Mutating a minibinder against a SiaC family regulatory phosphoprotein domain-containing protein from Reichenbachiella

Target sequence: MERKKKSPHVTTLLYKERISKKSKLKIYPSRITPYVLIDPEKELFLMKGKSSPEDTVKFYNLIFLGLKHYPLTGKNRLSVHLSLTYFNSSSAKCLFDLMKIFKQIKAYGLEVKVSWYYEVDDEDMLEAGEDYSAISGIPFHFVELDIIGKAAVL

Starting binder: DYWYPYLIVNKYIDDDGNTIYSWIYQMGDTEDVAEDPLYESSGKGETKEELIAELRKVVPYEKLLERITKAIEAFN

Here is the predicted structure of the unmutated complex.
């Protein structure tokens, strides 16, 4: 029998370019992943929503890569807003790594301000924020949200 | 000072007659991204729309995503 299957015809797109490492990084939210914004011009890091990614390491590696090159020259600051409604155990490990990065940025000499948002009655989320504050060595500003999402001044 | 995004899209017909788009997205510090990528994600889809939807999850720069989308739309 001499018949052989023909290999599939493949058409290929190759795309390359370069972009500035100072560009704003934005990850749109999904049902299981939070919104993430790293904006060096506004000196802002924002993470909001639910964190249960299907591949947690892949998701958080994007964030780590973006922070690796956050501008450290001059008298830059970083305002961090962490507003997670839920995170699973694999996300908790990546959040530990995120806190170490914030600790490193602070140790370099930048002012790092962290606001941790939690819903009223969510004692577990408040406790988690207290634990991460201790790990980072940064006193967090804890912001209580009522049930309809409005911030409550304490 | 620069990221070097790199995208490969392969289009082919599988054994069942379905059009398949397979893709690899990489990010690196140098122009030789494929030899030592700092970030990599890959997947498959049957339509350009599925491919673009997956890339939106991993391409975090809005203008880069727009340019990639146009390149995919023009790809035959």

All structures and binding outcomes here come from computation, and none is an experimental measurement.

The first mutant is F75L, near the binder's C terminus, where Phe75 lies across target Thr11, Thr12 and Leu13. Predicted binding is unchanged, and the starting design remains the running best. Leucine only grazes Thr11 and Leu13, so the ring's fuller coverage seems to add little.

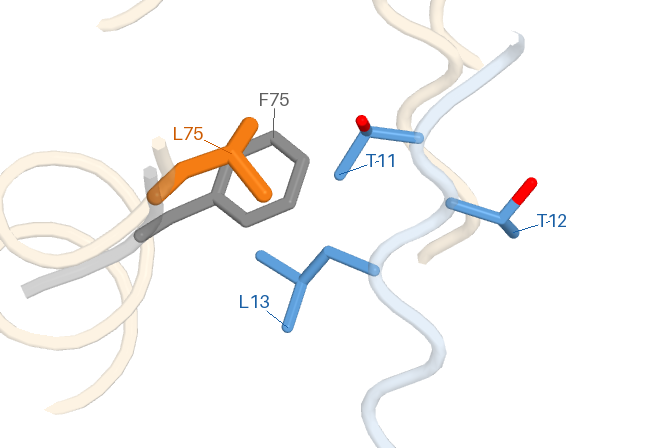
F75L beside target Thr11, Thr12 and Leu13, with the old side chain gray, the new one orange and target residues blue. Only one of the repeated predictions is pictured each time, with dashes for its possible hydrogen bonds; some don't hold up in repeat predictions, and the text doesn't count them.

P5N falls in the binder's first strand, where Pro5 makes a backbone hydrogen bond with target Glu17 and rests against Glu17 and Ile19. The mutant ranks higher and becomes the running best. Asparagine keeps the backbone bond and adds one from its side chain to the Glu17 backbone. That extra link probably helps fasten the two strands together.

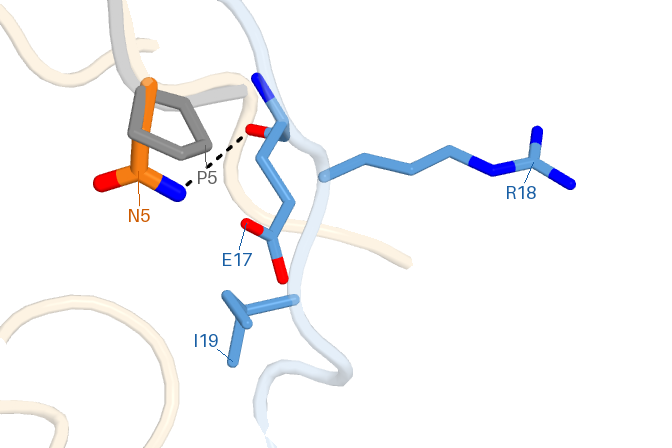
P5N with target Glu17, Arg18 and Ile19.

In the third strand, Y39L replaces a tyrosine that leans on Lys58 and Leu62 of a target helix. This is predicted to impair binding and is dropped. Leucine still meets Leu62 but loses Lys58, and binder Trp3 slips off target His69. The longer aromatic side chain likely serves to span both helix residues.

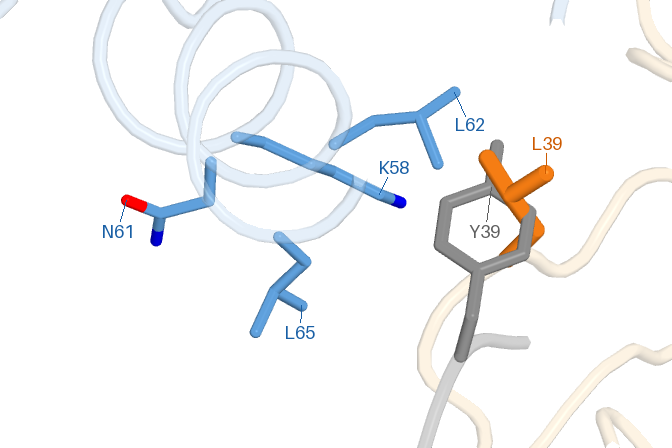
Y39L with target Lys58, Asn61, Leu62 and Leu65.

Y2F/L65I combines a first-strand position that covers target Arg18, Ile19 and Ser20 with a second-helix position that just brushes target Tyr28. The pair ranks level with the running best and is not kept. Phe2 covers the same residues, suggesting that the hydroxyl is dispensable, while Ile65 makes no lasting contact.

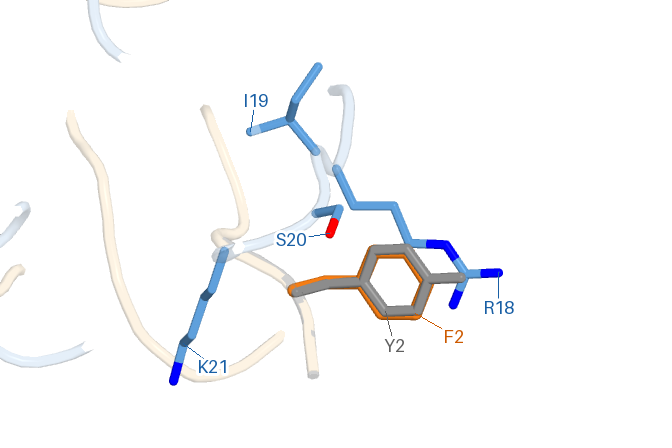
Y2F with target Arg18, Ile19, Ser20 and Lys21.

Next is N10H, in the first strand, where Asn10 touches target Val10 and hydrogen bonds to Thr12. Predicted binding stays about the same, so asparagine remains. Histidine preserves both interactions and also rests against Thr12. Either polar side chain appears able to fill this role.

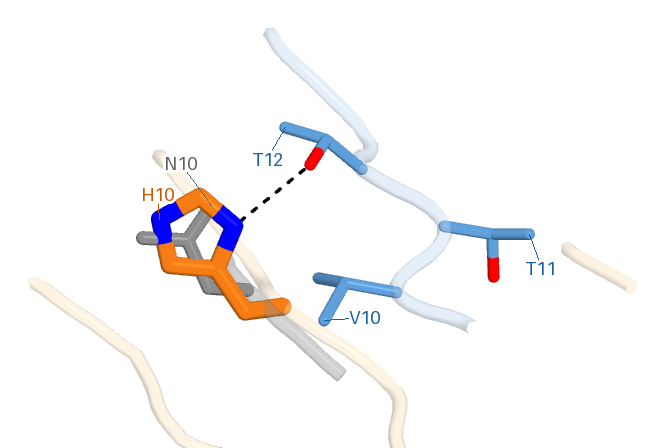
N10H with target Val10, Thr11 and Thr12.

M27A shortens a second-strand methionine that, in the running best, lightly touches target Leu62 and Leu65. The mutant is inferior by the score and is set aside. Alanine has no persistent contact with the target, and a new hydrogen bond from binder Asp29 to target His69 does not make up the difference. Methionine may fill nonpolar space beside the helix or support the binder's own sheet.

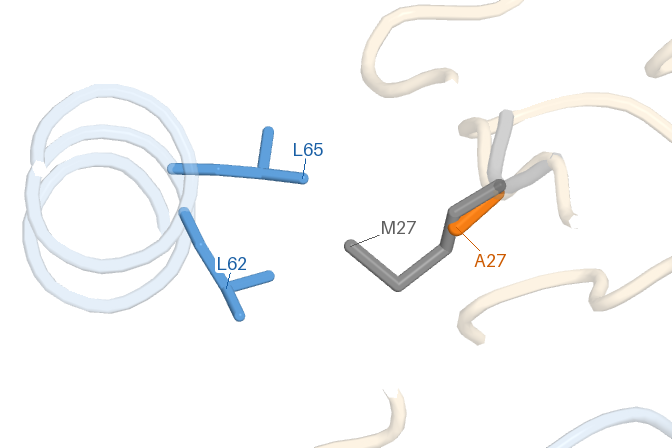
M27A with target Leu62 and Leu65.

Y61R alters the loop before the binder's second helix, where Tyr61 nestles among target Ile19, Ser23, Lys24 and Leu25. The mutant is predicted to bind more weakly, and tyrosine stays. Arginine reaches the same residues and even hydrogen bonds to the Lys24 backbone, but binder Leu64 loses touch with target Ile19. A flexible, positive side chain plausibly suits this partly hydrophobic, lysine-flanked site less well than a ring.

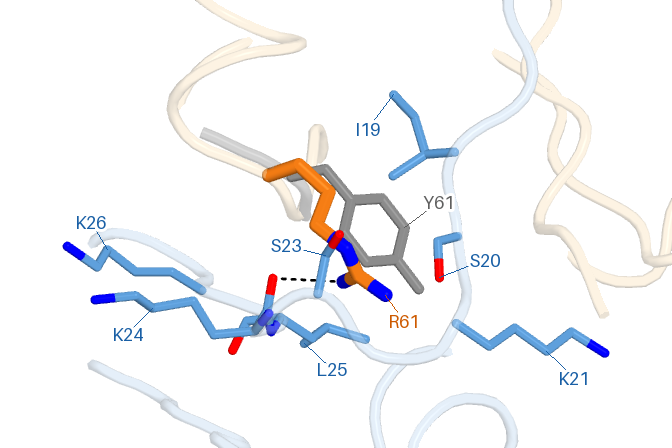
Y61R with target Ile19, Ser20, Lys21 and Ser23 through Lys26.

In the first helix, K57W replaces a lysine that skims target Ile27 and Ser30. The ranking hardly moves, and the mutation is not adopted. Tryptophan settles against Ser30, a small polar residue that presumably offers a large ring little surface to bury.

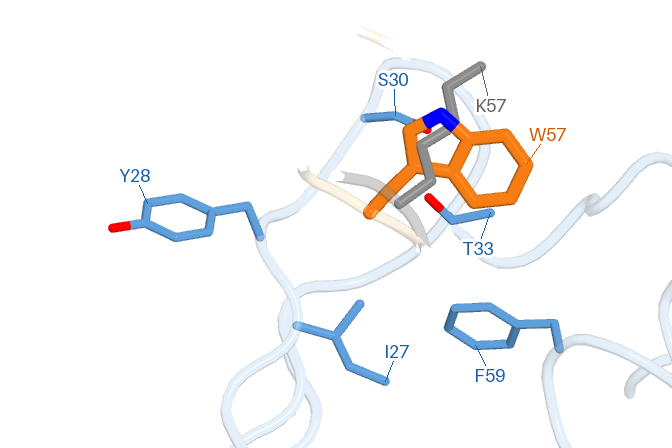
K57W with target Ile27, Tyr28, Ser30, Thr33 and Phe59.

R67N sits in the second helix, where Arg67 lies along target Glu17 and forms a salt bridge with it. Predicted binding is improved, and the running best now carries P5N/R67N. Asparagine gives up the salt bridge for a hydrogen bond to Glu17. The contacts alone do not explain the gain, although an exposed ion pair can be worth little once the costs of shedding water and ordering a long side chain are paid.

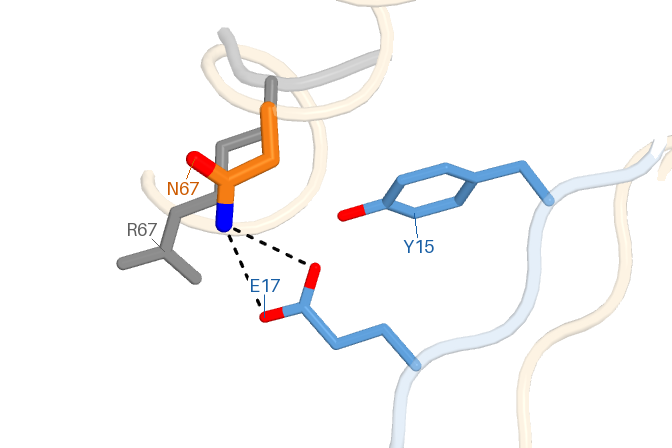
R67N with target Tyr15 and Glu17.

N5T/V59T changes the asparagine bonded to the target Glu17 backbone, along with a loop valine in faint contact with target Lys26. This mutant ranks lower and is discarded. Thr5 keeps the backbone pairing but lacks the side-chain bond, and Thr59 has no stable target contact. The result fits a useful role for the Asn5 amide, though either mutation could be responsible.

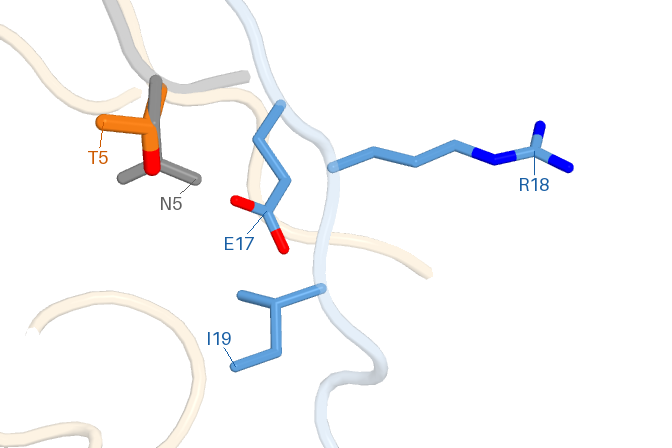
N5T with target Glu17, Arg18 and Ile19.

Y4Q/I72W replaces a first-strand tyrosine resting on target Arg18 and a second-helix isoleucine that grazes target Leu13. Predicted binding is reduced, so neither goes forward. Gln4 still meets Arg18, whereas Trp72 finds no regular partner on the target. Binder Val9, Glu62 and Leu64 also lose contacts with target Leu13, Tyr28 and Glu17, respectively. The bulky tryptophan may shift the helix, or Arg18 may prefer an aromatic neighbor, and this pair cannot separate the two.

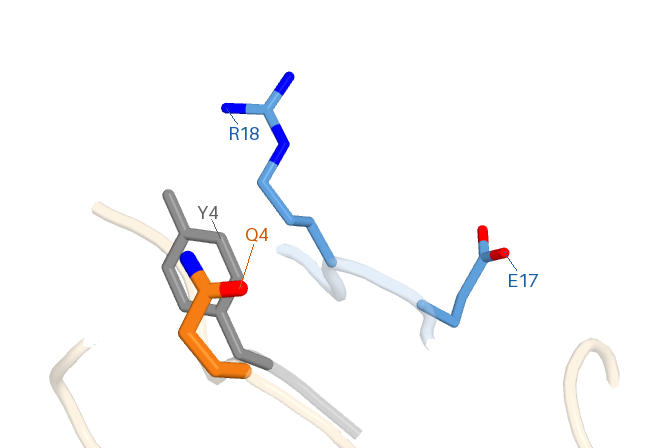
Y4Q with target Glu17 and Arg18.

N10H returns on the P5N/R67N background, where Asn10 still touches target Val10 and bonds to Thr12. Once more the mutant ranks about even and is left behind. Histidine retains the hydrogen bond, and its added contact with Thr12 again brings no evident benefit.

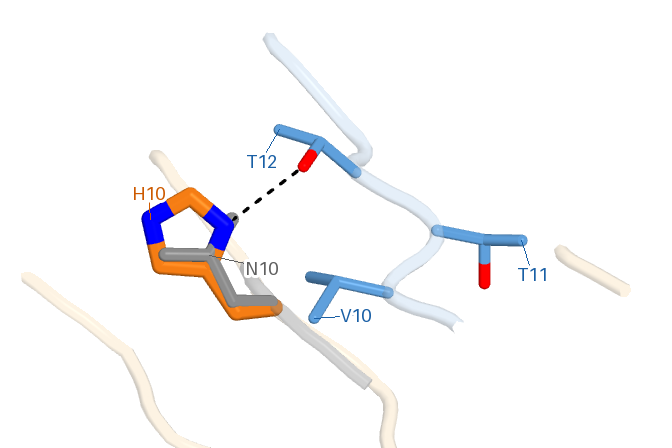
N10H on the P5N/R67N background, with target Val10, Thr11 and Thr12.

I8T puts a hydroxyl on a first-strand position that lies against target Leu14. Predicted binding is essentially unaffected, and isoleucine is retained. Threonine holds the Leu14 contact, perhaps because it shares isoleucine's branched, strand-favoring shape and still offers a methyl group.

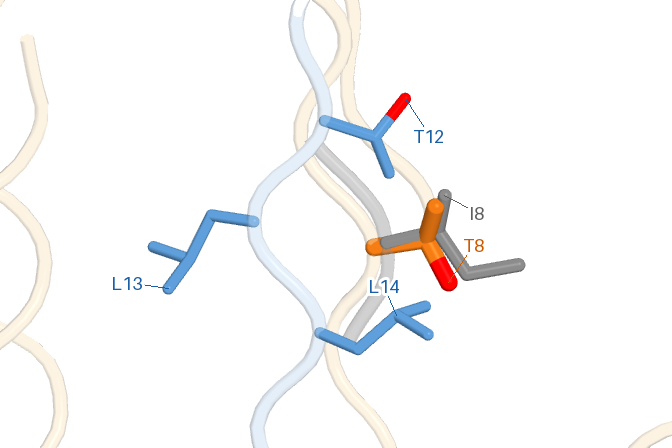
I8T with target Thr12, Leu13 and Leu14.

In L7Y/R56Y, the first-strand leucine pairs with target Tyr15 through the backbone, and the first-helix arginine lies against target Tyr28. The mutant is comparable by the score, leaving the running best in place. Tyr7 keeps the pairing, while Tyr56 stays on Tyr28 and gains a backbone bond to it. Target Tyr15 picks up binder Leu64 and Asn67 but loses Ala71, so contacts may be redistributed more than strengthened.

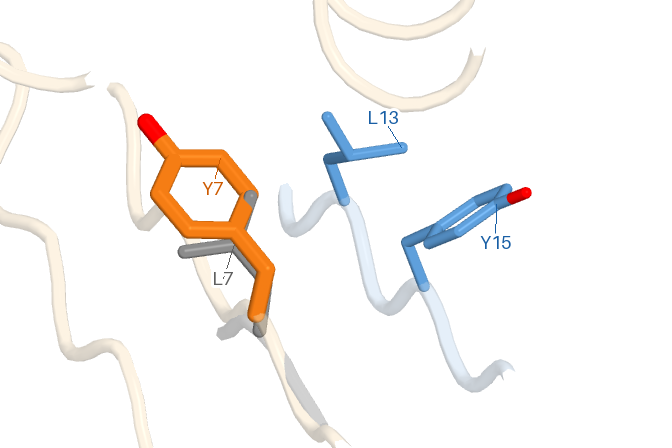
L7Y with target Leu13 and Tyr15.

K11I changes a first-strand residue whose link to the target is a backbone hydrogen bond with Thr11. There is no clear change in predicted binding, and lysine stays. Isoleucine makes the same bond, as expected for a main-chain interaction. Elsewhere, binder Lys63 forms a salt bridge with target Glu17 as Asn67 and Leu64 let go of it, with no apparent net effect.

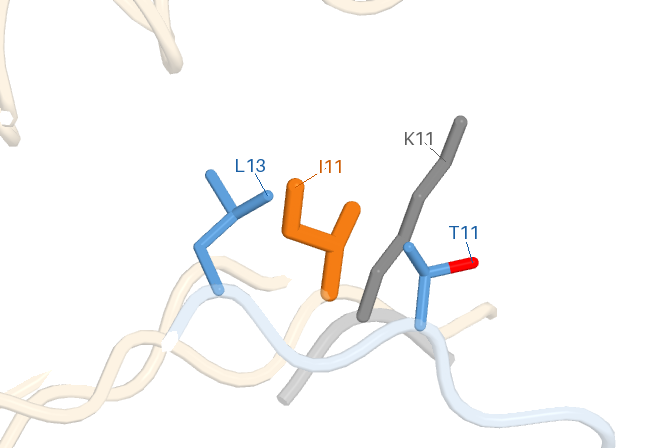
K11I with target Thr11 and Leu13.

D36N/I68V neutralizes a loop aspartate that has no consistent target contact and trims a second-helix isoleucine that rests on target Tyr15. The mutant is predicted to bind more tightly and becomes the running best. Asn36 remains off the interface, and Val68 still meets Tyr15. Binder Asn5, Leu7 and Met27 gain contacts with target Ile19, Tyr15 and Leu65, respectively, while Leu64 leaves Glu17 and Ile19, and Asn67 loses its bond to Glu17. The smaller valine may let the binder reseat around Tyr15, but the lost charge could also matter, and neither mutation is tested alone.

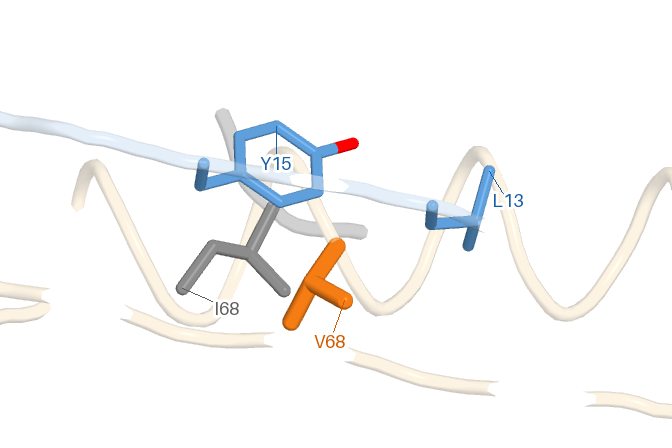
I68V with target Leu13 and Tyr15.

The best design overall is P5N/D36N/R67N/I68V, which ranks far higher than the start and has a confidently predicted interface.

Final binder: DYWYNYLIVNKYIDDDGNTIYSWIYQMGDTEDVAENPLYESSGKGETKEELIAELRKVVPYEKLLENVTKAIEAFN

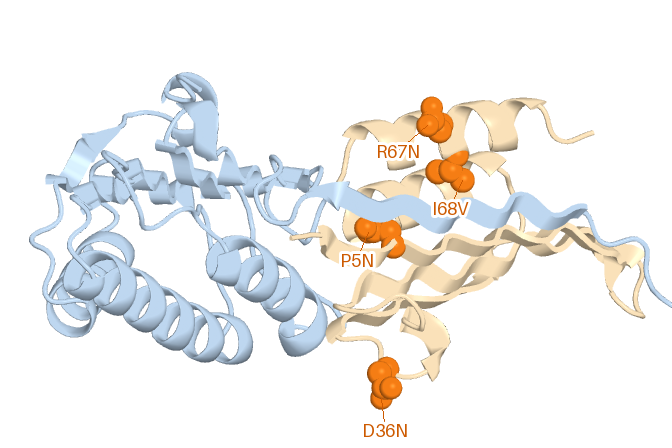
The final complex, with the target pale blue, the binder pale orange and side chains that differ from the start as orange spheres.

Against this target, the predictions favor a binder strand paired along the target's own, with binder positions 1, 3, 5, 7, 9 and 11 making backbone bonds to target Lys21, Ile19, Glu17, Tyr15, Leu13 and Thr11. Asparagine is preferred at position 5, where its side chain also reaches the target backbone. Around that strand, the models favor aromatic Tyr39 across target Lys58 and Leu62, a long nonpolar Met27 beside target Leu65, and aromatic Tyr61 near target Ile19. In the second helix they favor a short polar Asn67, which ends up bonded to the backbone of target Tyr15, and a compact Val68 against that residue, the latter supported only together with Asn36.

Binder positions 2, 7, 8, 10, 11, 56, 57, 65 and 75 tolerate the substitutions tried, with no predicted gain. The changes to avoid are shrinking binder residue 27 or 39, placing arginine at 61, and the pairs N5T/V59T and Y4Q/I72W. An added hydrogen bond or salt bridge does not reliably raise the ranking, and the predictions favor one only where the surrounding side chains also appear to fit.